# Mutating a minibinder against a transcription regulator

The target is a transcription regulator.

Target sequence: MSTDGTSDLLDLLGEARNREILAATSRETLSAKELSEECDVALSTIYRRVDEMVEHDLLVERTRIESDGSHHSVFDANVDRVGVDVGDGTIEVSLHVREDAAERFSRIWSHIRGT

Starting binder: MRTYTIETPEGNIYTVETEVDYKEGTLNMRLLKNGKPVTKIEEYPGDGDVTFEELESNFLPFPDSERDKLRLLDFLLDILEEVAKQIKAERAAQ

Predicted complex (target, then binder):
């Protein structure tokens, strides 16, 4: 049964812990350690789950740059809506990205302008 | 002048140079790929209507892959957020 990326996305969303991670990262940017503490889940499990969720575009991994030049990974929910369309003998899953790059740029630039 | 460097999963190293010229009101940016400049110094008036498409056209032709393009784009946006914070702090100090 070839259900490819659609099945993988639905399987990921079907796991309660993945939904908890997605919900938590929709409220604030979190590191793997913070997710482990907030979800009460082992850190190794968090890394495995966030890696899969980033691979499937449910999360975005960002680099937080520290003043000493070091950096670490933090995670945000990448989507604010997941659509499932049923029709024509198929199921299609679509992801609605929370803030696309153009919207993010426009917001940042408005702050640079200071209007 | 500040510099920001990222190594992408494909092993390319991108360096972004920024300078905020408060007297002229411009943000100056340049991209280096693997240590070599690939753009001229791009000047952006801070009070101007700079567009996302202008940012794209100036910086995103230089990665060789879509994966590197997306990584560089995200990095540029993070840098611009930091620049916005720098400018806000400077304005508050006045």
């Amino acid at each position: 049964m070839s259900t490819d990326g659609t099945s993988d996305l639905l399987d990921l969303l079907g796991e309660a812990r993945n939904r908890e991670i997605l919900a938590a990262t929709s409220r604030e940017t979190l590191s793997a350690k913070e997710l482990s503490e907030e979800c009460d889940v082992a850190l190794s499990t968090i890394y495995r789950r966030v890696d899969e969720m980033v691979e499937h575009d449910l999360l975005v991994e960002r680099t937080r740059i520290e003043s000493d030049g070091s950096h670490h990974s933090v995670f945000d929910a990448n989507v604010d809506r997941v659509g499932v369309d049923v029709g024509d003998g198929t199921i299609e899953v679509s992801l609605h990205v929370r803030e696309d790059a153009a919207e993010r740029f426009s917001r940042i630039w408005s702050h640079i302008r200071g209007t | 002048m500040r510099t920001y460097t990222i190594e992408t999963p494909e092993g390319n190293i991108y360096t972004v140079e920024t300078e905020v010229d408060y007297k002229e009101g411009t943000l100056n940016m340049r991209l280096l790929k693997n240590g070599k400049p690939v753009t001229k110094i791009e000047e952006y008036p801070g009070d101007g209507d700079v567009t996302f498409e202008e940012l794209e056209s100036n910086f995103l032709p230089f990665p060789d892959s879509e994966r590197d393009k997306l990584r560089l784009l995200d990095f540029l946006l993070d840098i611009l957020e930091e620049v916005a914070k720098q400018i806000k702090a400077e304005r508050a100090a006045q």

Every structure and binding verdict here comes from computation rather than experiment.

## Val50 to Phe, Thr51 to Asn, Arg91 to Lys

In the starting binder, our first baseline, Val50 rests against target Phe105 and Trp109, Thr51 grazes Phe105, and Arg91 hydrogen-bonds to the target's Ile112 backbone. What verdict would you give these mutations?

Unfavourable; predicted binding goes down. Phe50 keeps both aromatic partners, but Lys91 drops the hydrogen bond, and binder Gly48 and Asp49 lose their links to target Trp109 and Arg113. The larger ring may displace its loop.

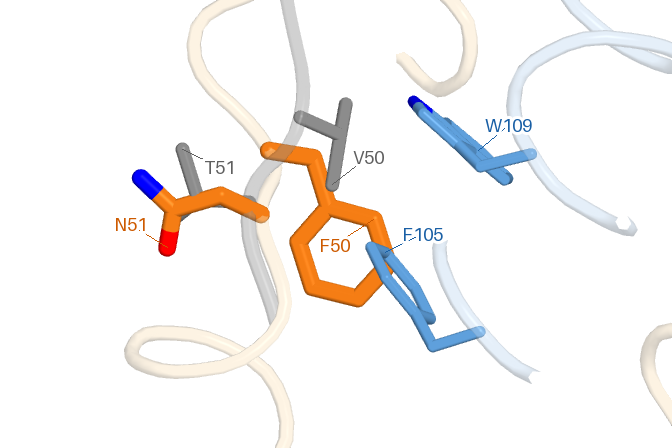
Val50 to Phe and Thr51 to Asn near target Phe105 and Trp109, overlaid on the new pose, with old side chains gray, new ones orange and target residues blue. Only one of the repeated predictions is pictured each time, with dashes for its possible hydrogen bonds; the description keeps to bonds found in a majority of the models.

## Asp49 to Glu, Leu80 to Phe

Binder Asp49 forms a salt bridge with target Arg113, while Leu80, in helix 2, meets target Phe105. Does this pair improve or worsen binding?

It worsens predicted binding greatly. The mutant finds no reliable placement, so contacts cannot explain the result.

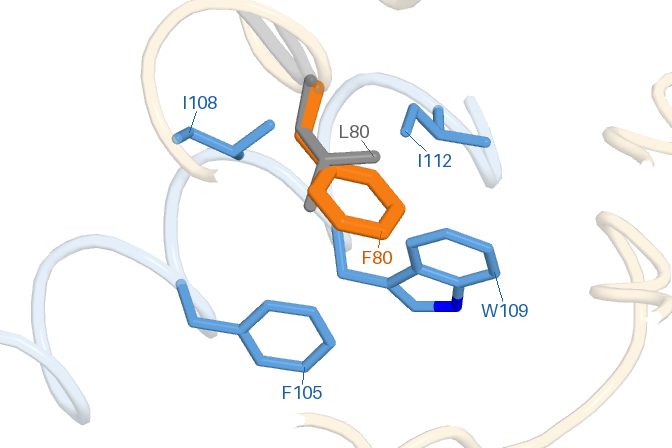
Leu80 to Phe on the baseline pose, beside target Phe105, Ile108, Trp109 and Ile112.

## Val50 to Asp, Phe52 to Leu, Glu81 to Met

Val50 and Phe52 cover a hydrophobic patch around target Phe105, and Glu81 pairs with target Arg104 and Arg107. Does this mutant give the target a stronger partner?

No, a much weaker one is predicted, with no dependable pose. Putting charge on a greasy surface and removing salt bridges could both be costly.

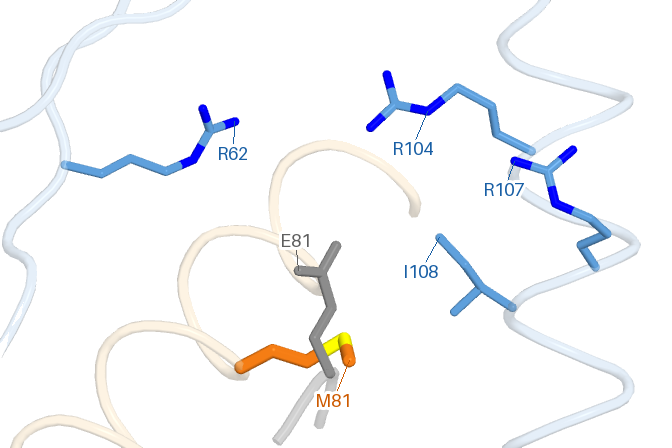
Glu81 to Met beside target Arg62, Arg104, Arg107 and Ile108.

## Tyr44 to Trp, Leu73 to Phe

Tyr44, on strand 4, lies against target Trp109, and Leu73, in helix 2, against target Ala101. What would you anticipate from enlarging both?

A decline in predicted binding. The placement is uncertain, so crowding is only a guess.

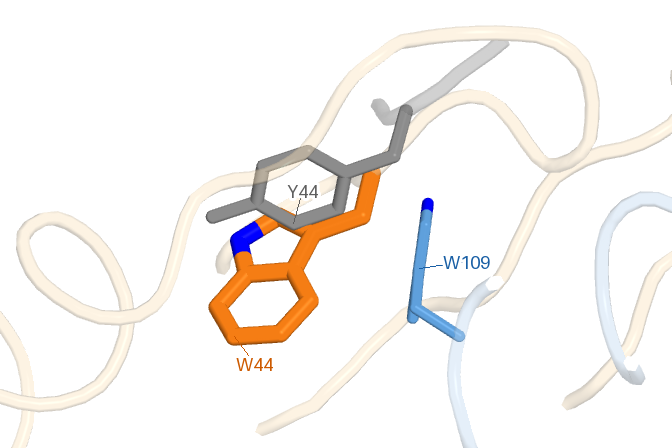
Tyr44 to Trp beside target Trp109.

## Pro9 to Glu, Phe62 to Ile, Arg91 to Lys

Binder loop residues Pro9 and Phe62 make no lasting target contact, whereas Arg91 bonds to the target's Ile112 backbone. How would you judge this mutant?

Unfavourably; computed binding falls. Lysine again fails to keep the hydrogen bond, perhaps because its reach is shorter, though the loop mutations could also affect the fold.

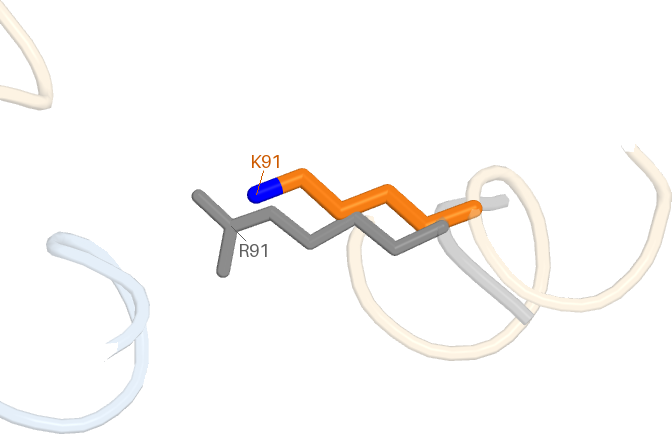
Arg91 to Lys overlaid on the new pose, with no target residue close enough to draw.

## Gly46 to Ile, Glu82 to Tyr

Loop residue Gly46 only brushes target Trp109, Ile112 and Arg113, and Glu82, in helix 2, has no steady partner. Do these mutations help or hurt?

They help predicted binding, and this mutant becomes the baseline. Ile46 packs against target Ile112, while Tyr82 lies on target Ile65 and hydrogen-bonds to the Glu66 backbone. Binder Thr5, Phe75 and Asp78 also gain contacts on the target's strands. The benefit probably comes from this broader interface, though neither mutation is tested alone.

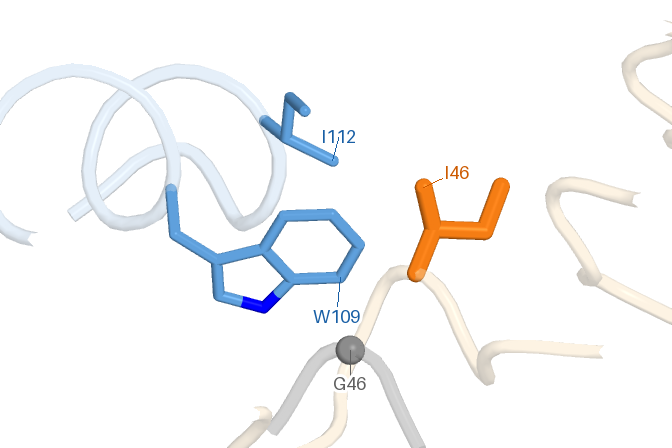
Gly46 to Ile beside target Trp109 and Ile112.

## Gly48 to Gln, Leu80 to His, Ala84 to Leu

Gly48 makes a backbone hydrogen bond with target Trp109, Leu80 touches target Phe105, and Ala84 skims target Ile108, His111 and Ile112. Is this mutant a stronger partner than the baseline?

No, it is predicted to be far weaker. No trustworthy pose emerges. A less flexible loop, a polar ring among hydrophobic residues or added bulk might each contribute.

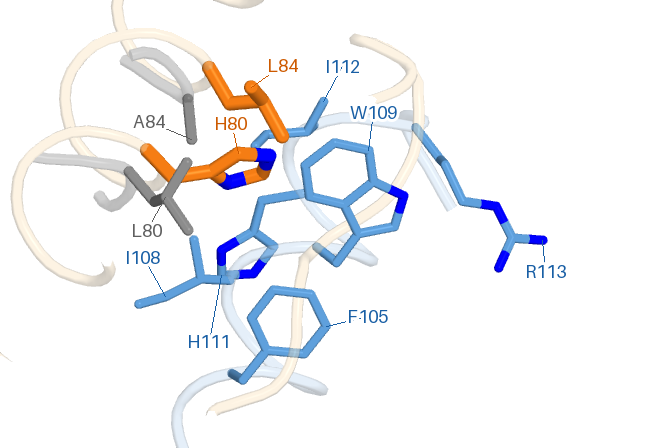
Leu80 to His and Ala84 to Leu on the baseline pose, near target Phe105, Ile108, Trp109 and Ile112.

## Glu7 to Lys, Glu42 to Gln, Asp78 to Ser

Strand residues Glu7 and Glu42 have no regular target partners. Asp78, in helix 2, contacts target Arg62 and Thr63 and forms a salt bridge with Arg104. What outcome would you expect?

An improvement in predicted binding, and all three mutations carry forward. Ser78 hydrogen-bonds to the target's Thr63 backbone and Arg104, while binder Asp74 picks up links to both residues. Serine seems able to keep the polar role here, but the gain cannot be assigned to one mutation.

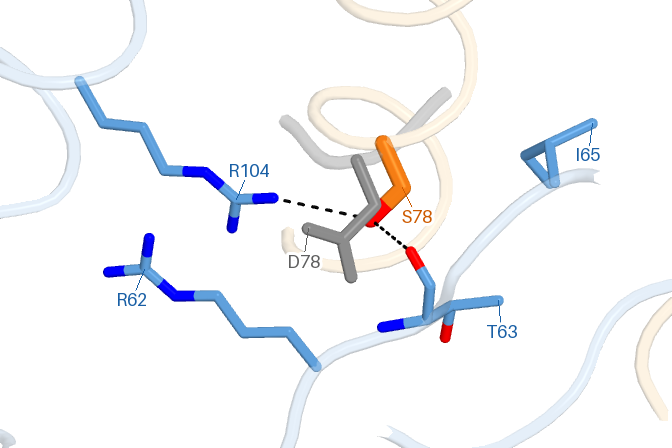
Asp78 to Ser beside target Arg62, Thr63, Ile65 and Arg104.

## Pro45 to Ala, Leu55 to Phe, Tyr82 to Arg

Pro45 grazes target Trp109, Leu55 in helix 1 meets target Phe105, and Tyr82 covers target Ile65 and Ser67. What is your verdict?

Unfavourable; modelled binding drops. Phe55 still reaches Phe105, but Arg82 hardly meets Ile65. Losing the tyrosine's flat packing surface is a plausible cause.

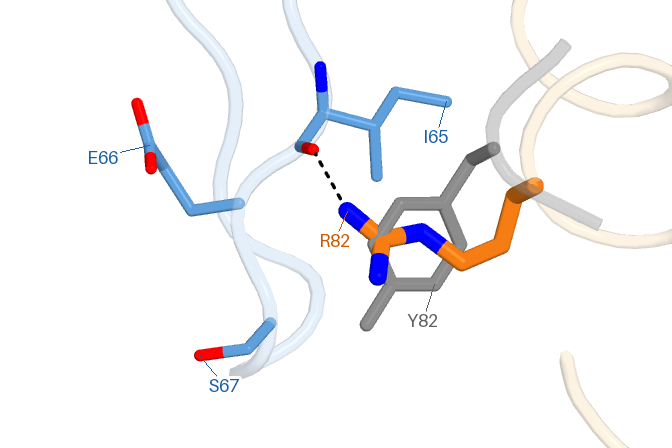
Tyr82 to Arg beside target Ile65, Glu66 and Ser67.

## Phe75 to Ile, Ala84 to Ile

In helix 2, Phe75 spans target Thr63, Ile65 and His71, and Ala84 sits against target His111 and Ile112. Do two isoleucines improve or worsen binding?

They worsen it in the prediction. Ile75 retains only Thr63. Ile84 reaches target Ile108, Trp109 and Ile112, but binder Leu27 and Tyr44 lose Trp109, suggesting that the added bulk disrupts existing packing.

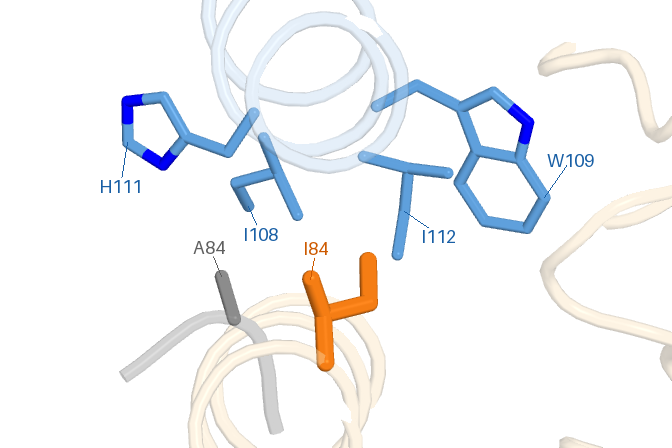
Ala84 to Ile beside target Ile108, Trp109, His111 and Ile112.

## Phe52 to Leu, Phe75 to Asp, Tyr82 to Arg

Phe52, in helix 1, covers target Ala101, Ala102 and Phe105, while Phe75 and Tyr82 lie around target Ile65. Would these replacements make a stronger partner?

No, a far weaker one is expected. Leu52 keeps the same neighbours, but Asp75 and Arg82 have no stable contacts, and binder Tyr4 and Thr5 lose theirs on the target's strands. Releasing that surface probably explains much of the decline.

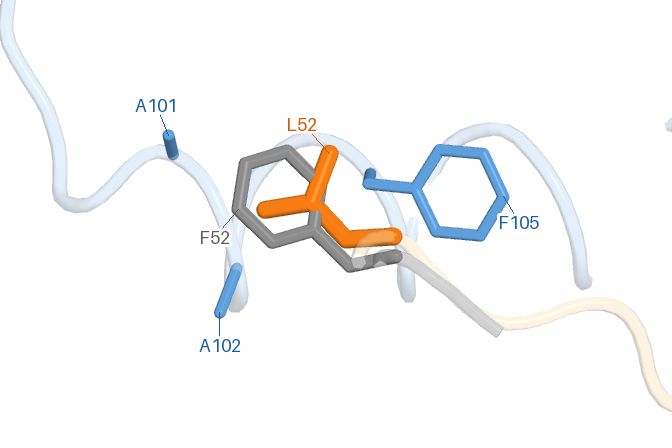
Phe52 to Leu overlaid on the new pose, beside target Ala101, Ala102 and Phe105.

## Asp74 to Asn, Ser78 to Asp

Asp74 touches target Arg62, hydrogen-bonds to Thr63 and pairs with Arg104. One helical turn along, Ser78 also bonds to Thr63 and Arg104. What would you anticipate from moving the charge?

Better predicted binding, making this the baseline. Asn74 makes only glancing contacts, but Asp78 forms salt bridges with both Arg62 and Arg104 and keeps the Thr63 backbone bond. Binder Arg71 also pairs with target Glu61. The acid appears better placed at 78, where it reaches both arginines.

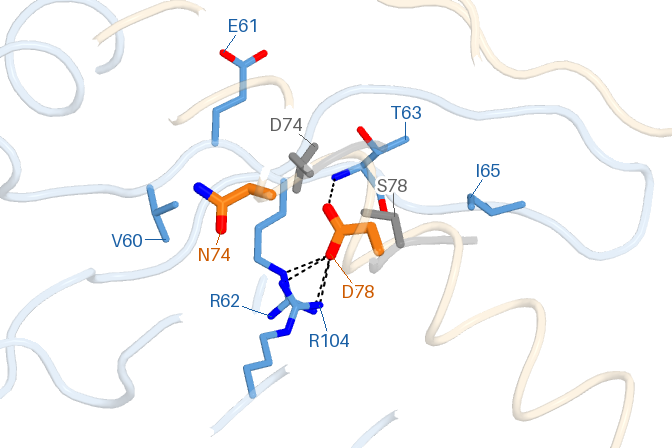
Ser78 to Asp and Asp74 to Asn near target Glu61, Arg62, Thr63 and Arg104.

## Phe75 to Met, Leu80 to Tyr

Phe75 now rests on target Thr63, and Leu80 on target Phe105. How would you rate this pair?

Very unfavourable; computed binding falls sharply. Met75 scarcely reaches Thr63. Tyr80 trades Phe105 for target Trp109 and Ile112, while binder Leu27 and Tyr44 lose Trp109. Together with the Phe80 and His80 mutants, this suggests that rings fit poorly here.

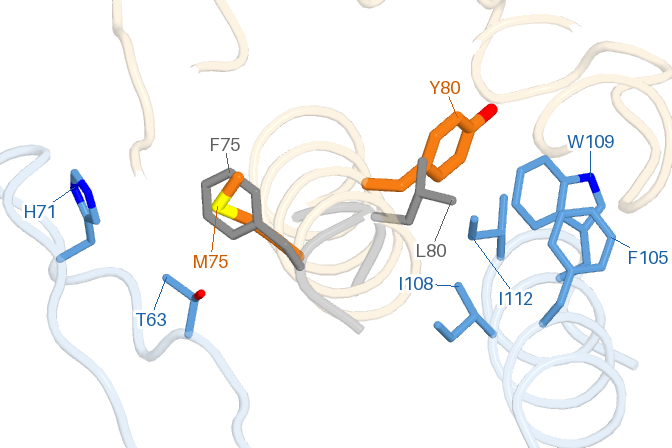
Leu80 to Tyr and Phe75 to Met near target Thr63, Phe105, Trp109 and Ile112.

## Asp78 to Phe, Leu80 to Phe, Glu81 to Phe

Asp78 and Glu81 each pair with target Arg62 and Arg104, and Leu80 contacts target Phe105. Do three phenylalanines strengthen or weaken binding?

They weaken predicted binding severely, leaving no credible pose. Phenylalanine cannot form salt bridges, so the arginines presumably lose their charge partners.

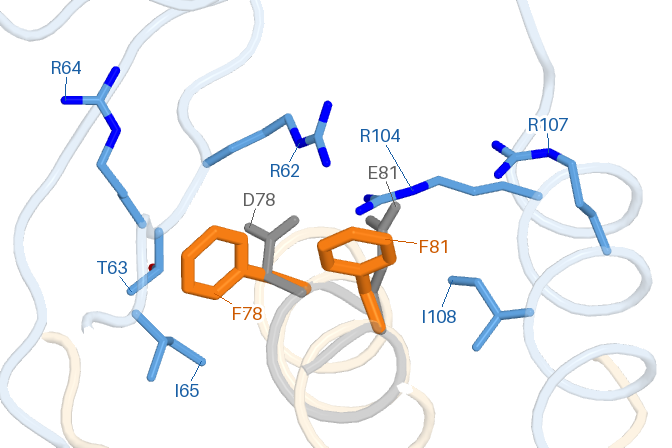
Asp78 to Phe and Glu81 to Phe on the baseline pose, near target Arg62, Thr63, Arg104 and Arg107.

## Leu77 to Ser, Ile79 to Ala, Glu81 to Gln

In helix 2, Leu77 nestles among target Ala101, Arg104, Phe105 and Ile108. Ile79 brushes target Ile65, and Glu81 bridges target Arg62 and Arg104. Does the target gain a stronger partner?

No, the modelled partner is much weaker. Ser77 touches only Arg104, Ala79 has no steady contact, and Gln81 offers a hydrogen bond in place of salt bridges. Lost packing and lost charge pairing probably both matter.

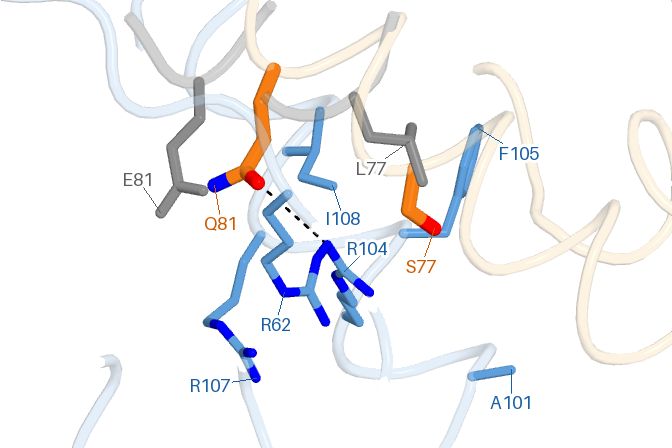
Glu81 to Gln and Leu77 to Ser near target Arg62, Ala101, Arg104, Phe105 and Ile108.

## Arg71 to Glu, Leu77 to His

Binder Arg71, in helix 2, pairs with target Glu61 and bonds to Thr63, while Leu77 fills the patch beside target Phe105. What result would you expect?

A large decline in predicted binding. His77 keeps leucine's neighbours and adds a bond to the target's Ala101 backbone, but Glu71 disengages, and binder Tyr4, Thr5 and Phe75 lose strand contacts. Repulsion from Glu61 may be responsible, as may burying a polar histidine.

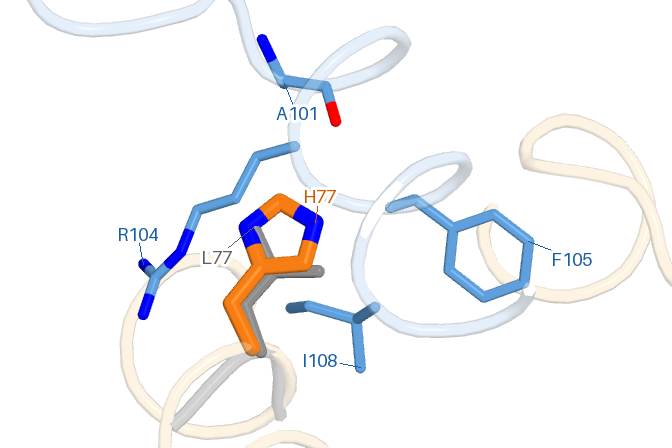
Leu77 to His overlaid on the new pose, beside target Ala101, Arg104, Phe105 and Ile108.

## Ile6 to Thr, Pro45 to Met, Tyr82 to Asp

Strand residues Ile6 and Pro45 lightly touch target Thr63 and Trp109, respectively, and Tyr82 leans on target Ile65. What verdict fits this mutant?

Unfavourable; expected binding goes down. Thr6 loses its light contact, Met45 remains marginal, and binder Tyr4 leaves target His71. Asp82 still meets Ile65, but a small charged group probably suits that hydrophobic side chain less well.

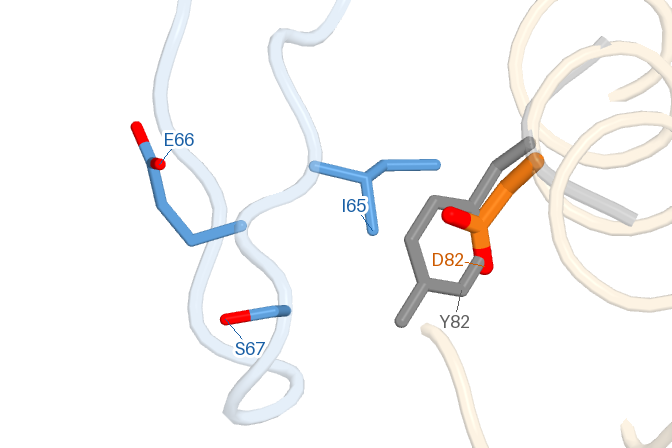
Tyr82 to Asp beside target Ile65, Glu66 and Ser67.

## Phe52 to Ile, Asp78 to Ala

Phe52 covers target Ala101, Ala102 and Phe105, and Asp78 links target Arg62, Thr63 and Arg104. Is binding better or worse with these smaller side chains?

Much worse, by prediction. Ile52 keeps the same partners. Ala78 touches target Thr63 and Ile65 but loses the polar links, and binder Glu81 loses its bridge to Arg62. The broken network is a likely cause, though the smaller residue at 52 may contribute.

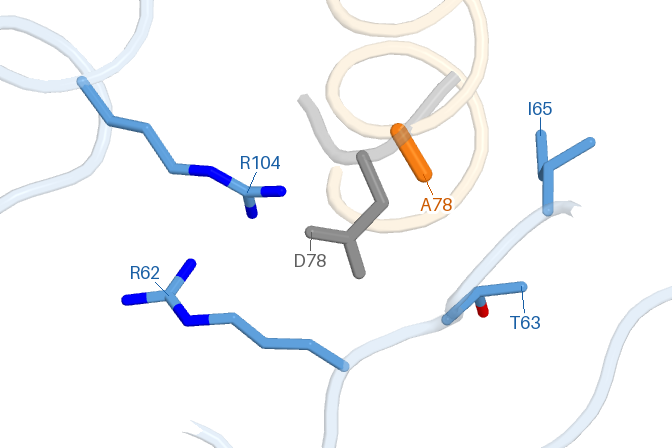
Asp78 to Ala beside target Arg62, Thr63, Ile65 and Arg104.

## What this target wants from a binder

The best design is the baseline established by Asp74 to Asn and Ser78 to Asp. Relative to the start, it carries Glu7 to Lys, Glu42 to Gln, Gly46 to Ile, Asp74 to Asn and Glu82 to Tyr, with Asp78 restored. Its predicted binding is far better, and its interface is modelled with confidence.

Final binder: MRTYTIKTPEGNIYTVETEVDYKEGTLNMRLLKNGKPVTKIQEYPIDGDVTFEELESNFLPFPDSERDKLRLLNFLLDILEYVAKQIKAERAAQ

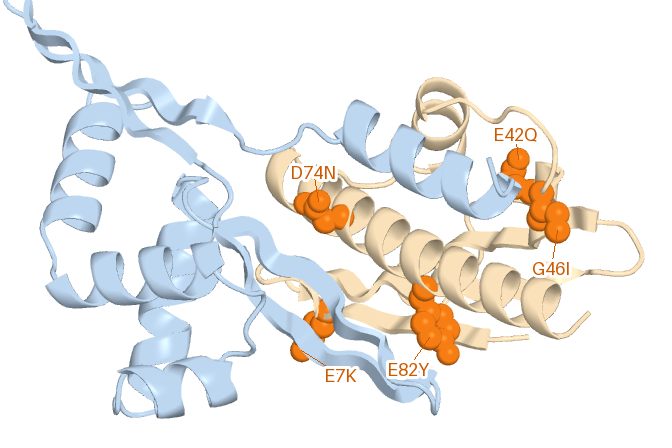
The final complex, with the target pale blue, the binder pale orange and side chains that differ from the start as orange spheres.

The predictions favour hydrophobic cover for the target helix bearing Phe105, Ile108, Trp109 and Ile112. Binder Leu27, Tyr44, Ile46, Val50, Phe52, Leu55, Leu77, Leu80 and Ile87 supply it, with a small Ala84 alongside. On the target's strands, they favour aromatic side chains at binder positions 75 and 82.

They also favour matched charges: binder Asp78 and Glu81 facing target Arg62 and Arg104, binder Arg71 facing target Glu61, and binder Asp49 facing target Arg113. Binder Arg91 adds a backbone hydrogen bond that lysine does not keep.

Mutants fare worse in the predictions when they put rings at binder position 80, bulk at 84, polar groups at 77, or charges at 50, 75 or 82, or when they make 78 nonpolar or strip the charge from 81. Because every mutant combines several mutations, these preferences for individual positions remain inferences.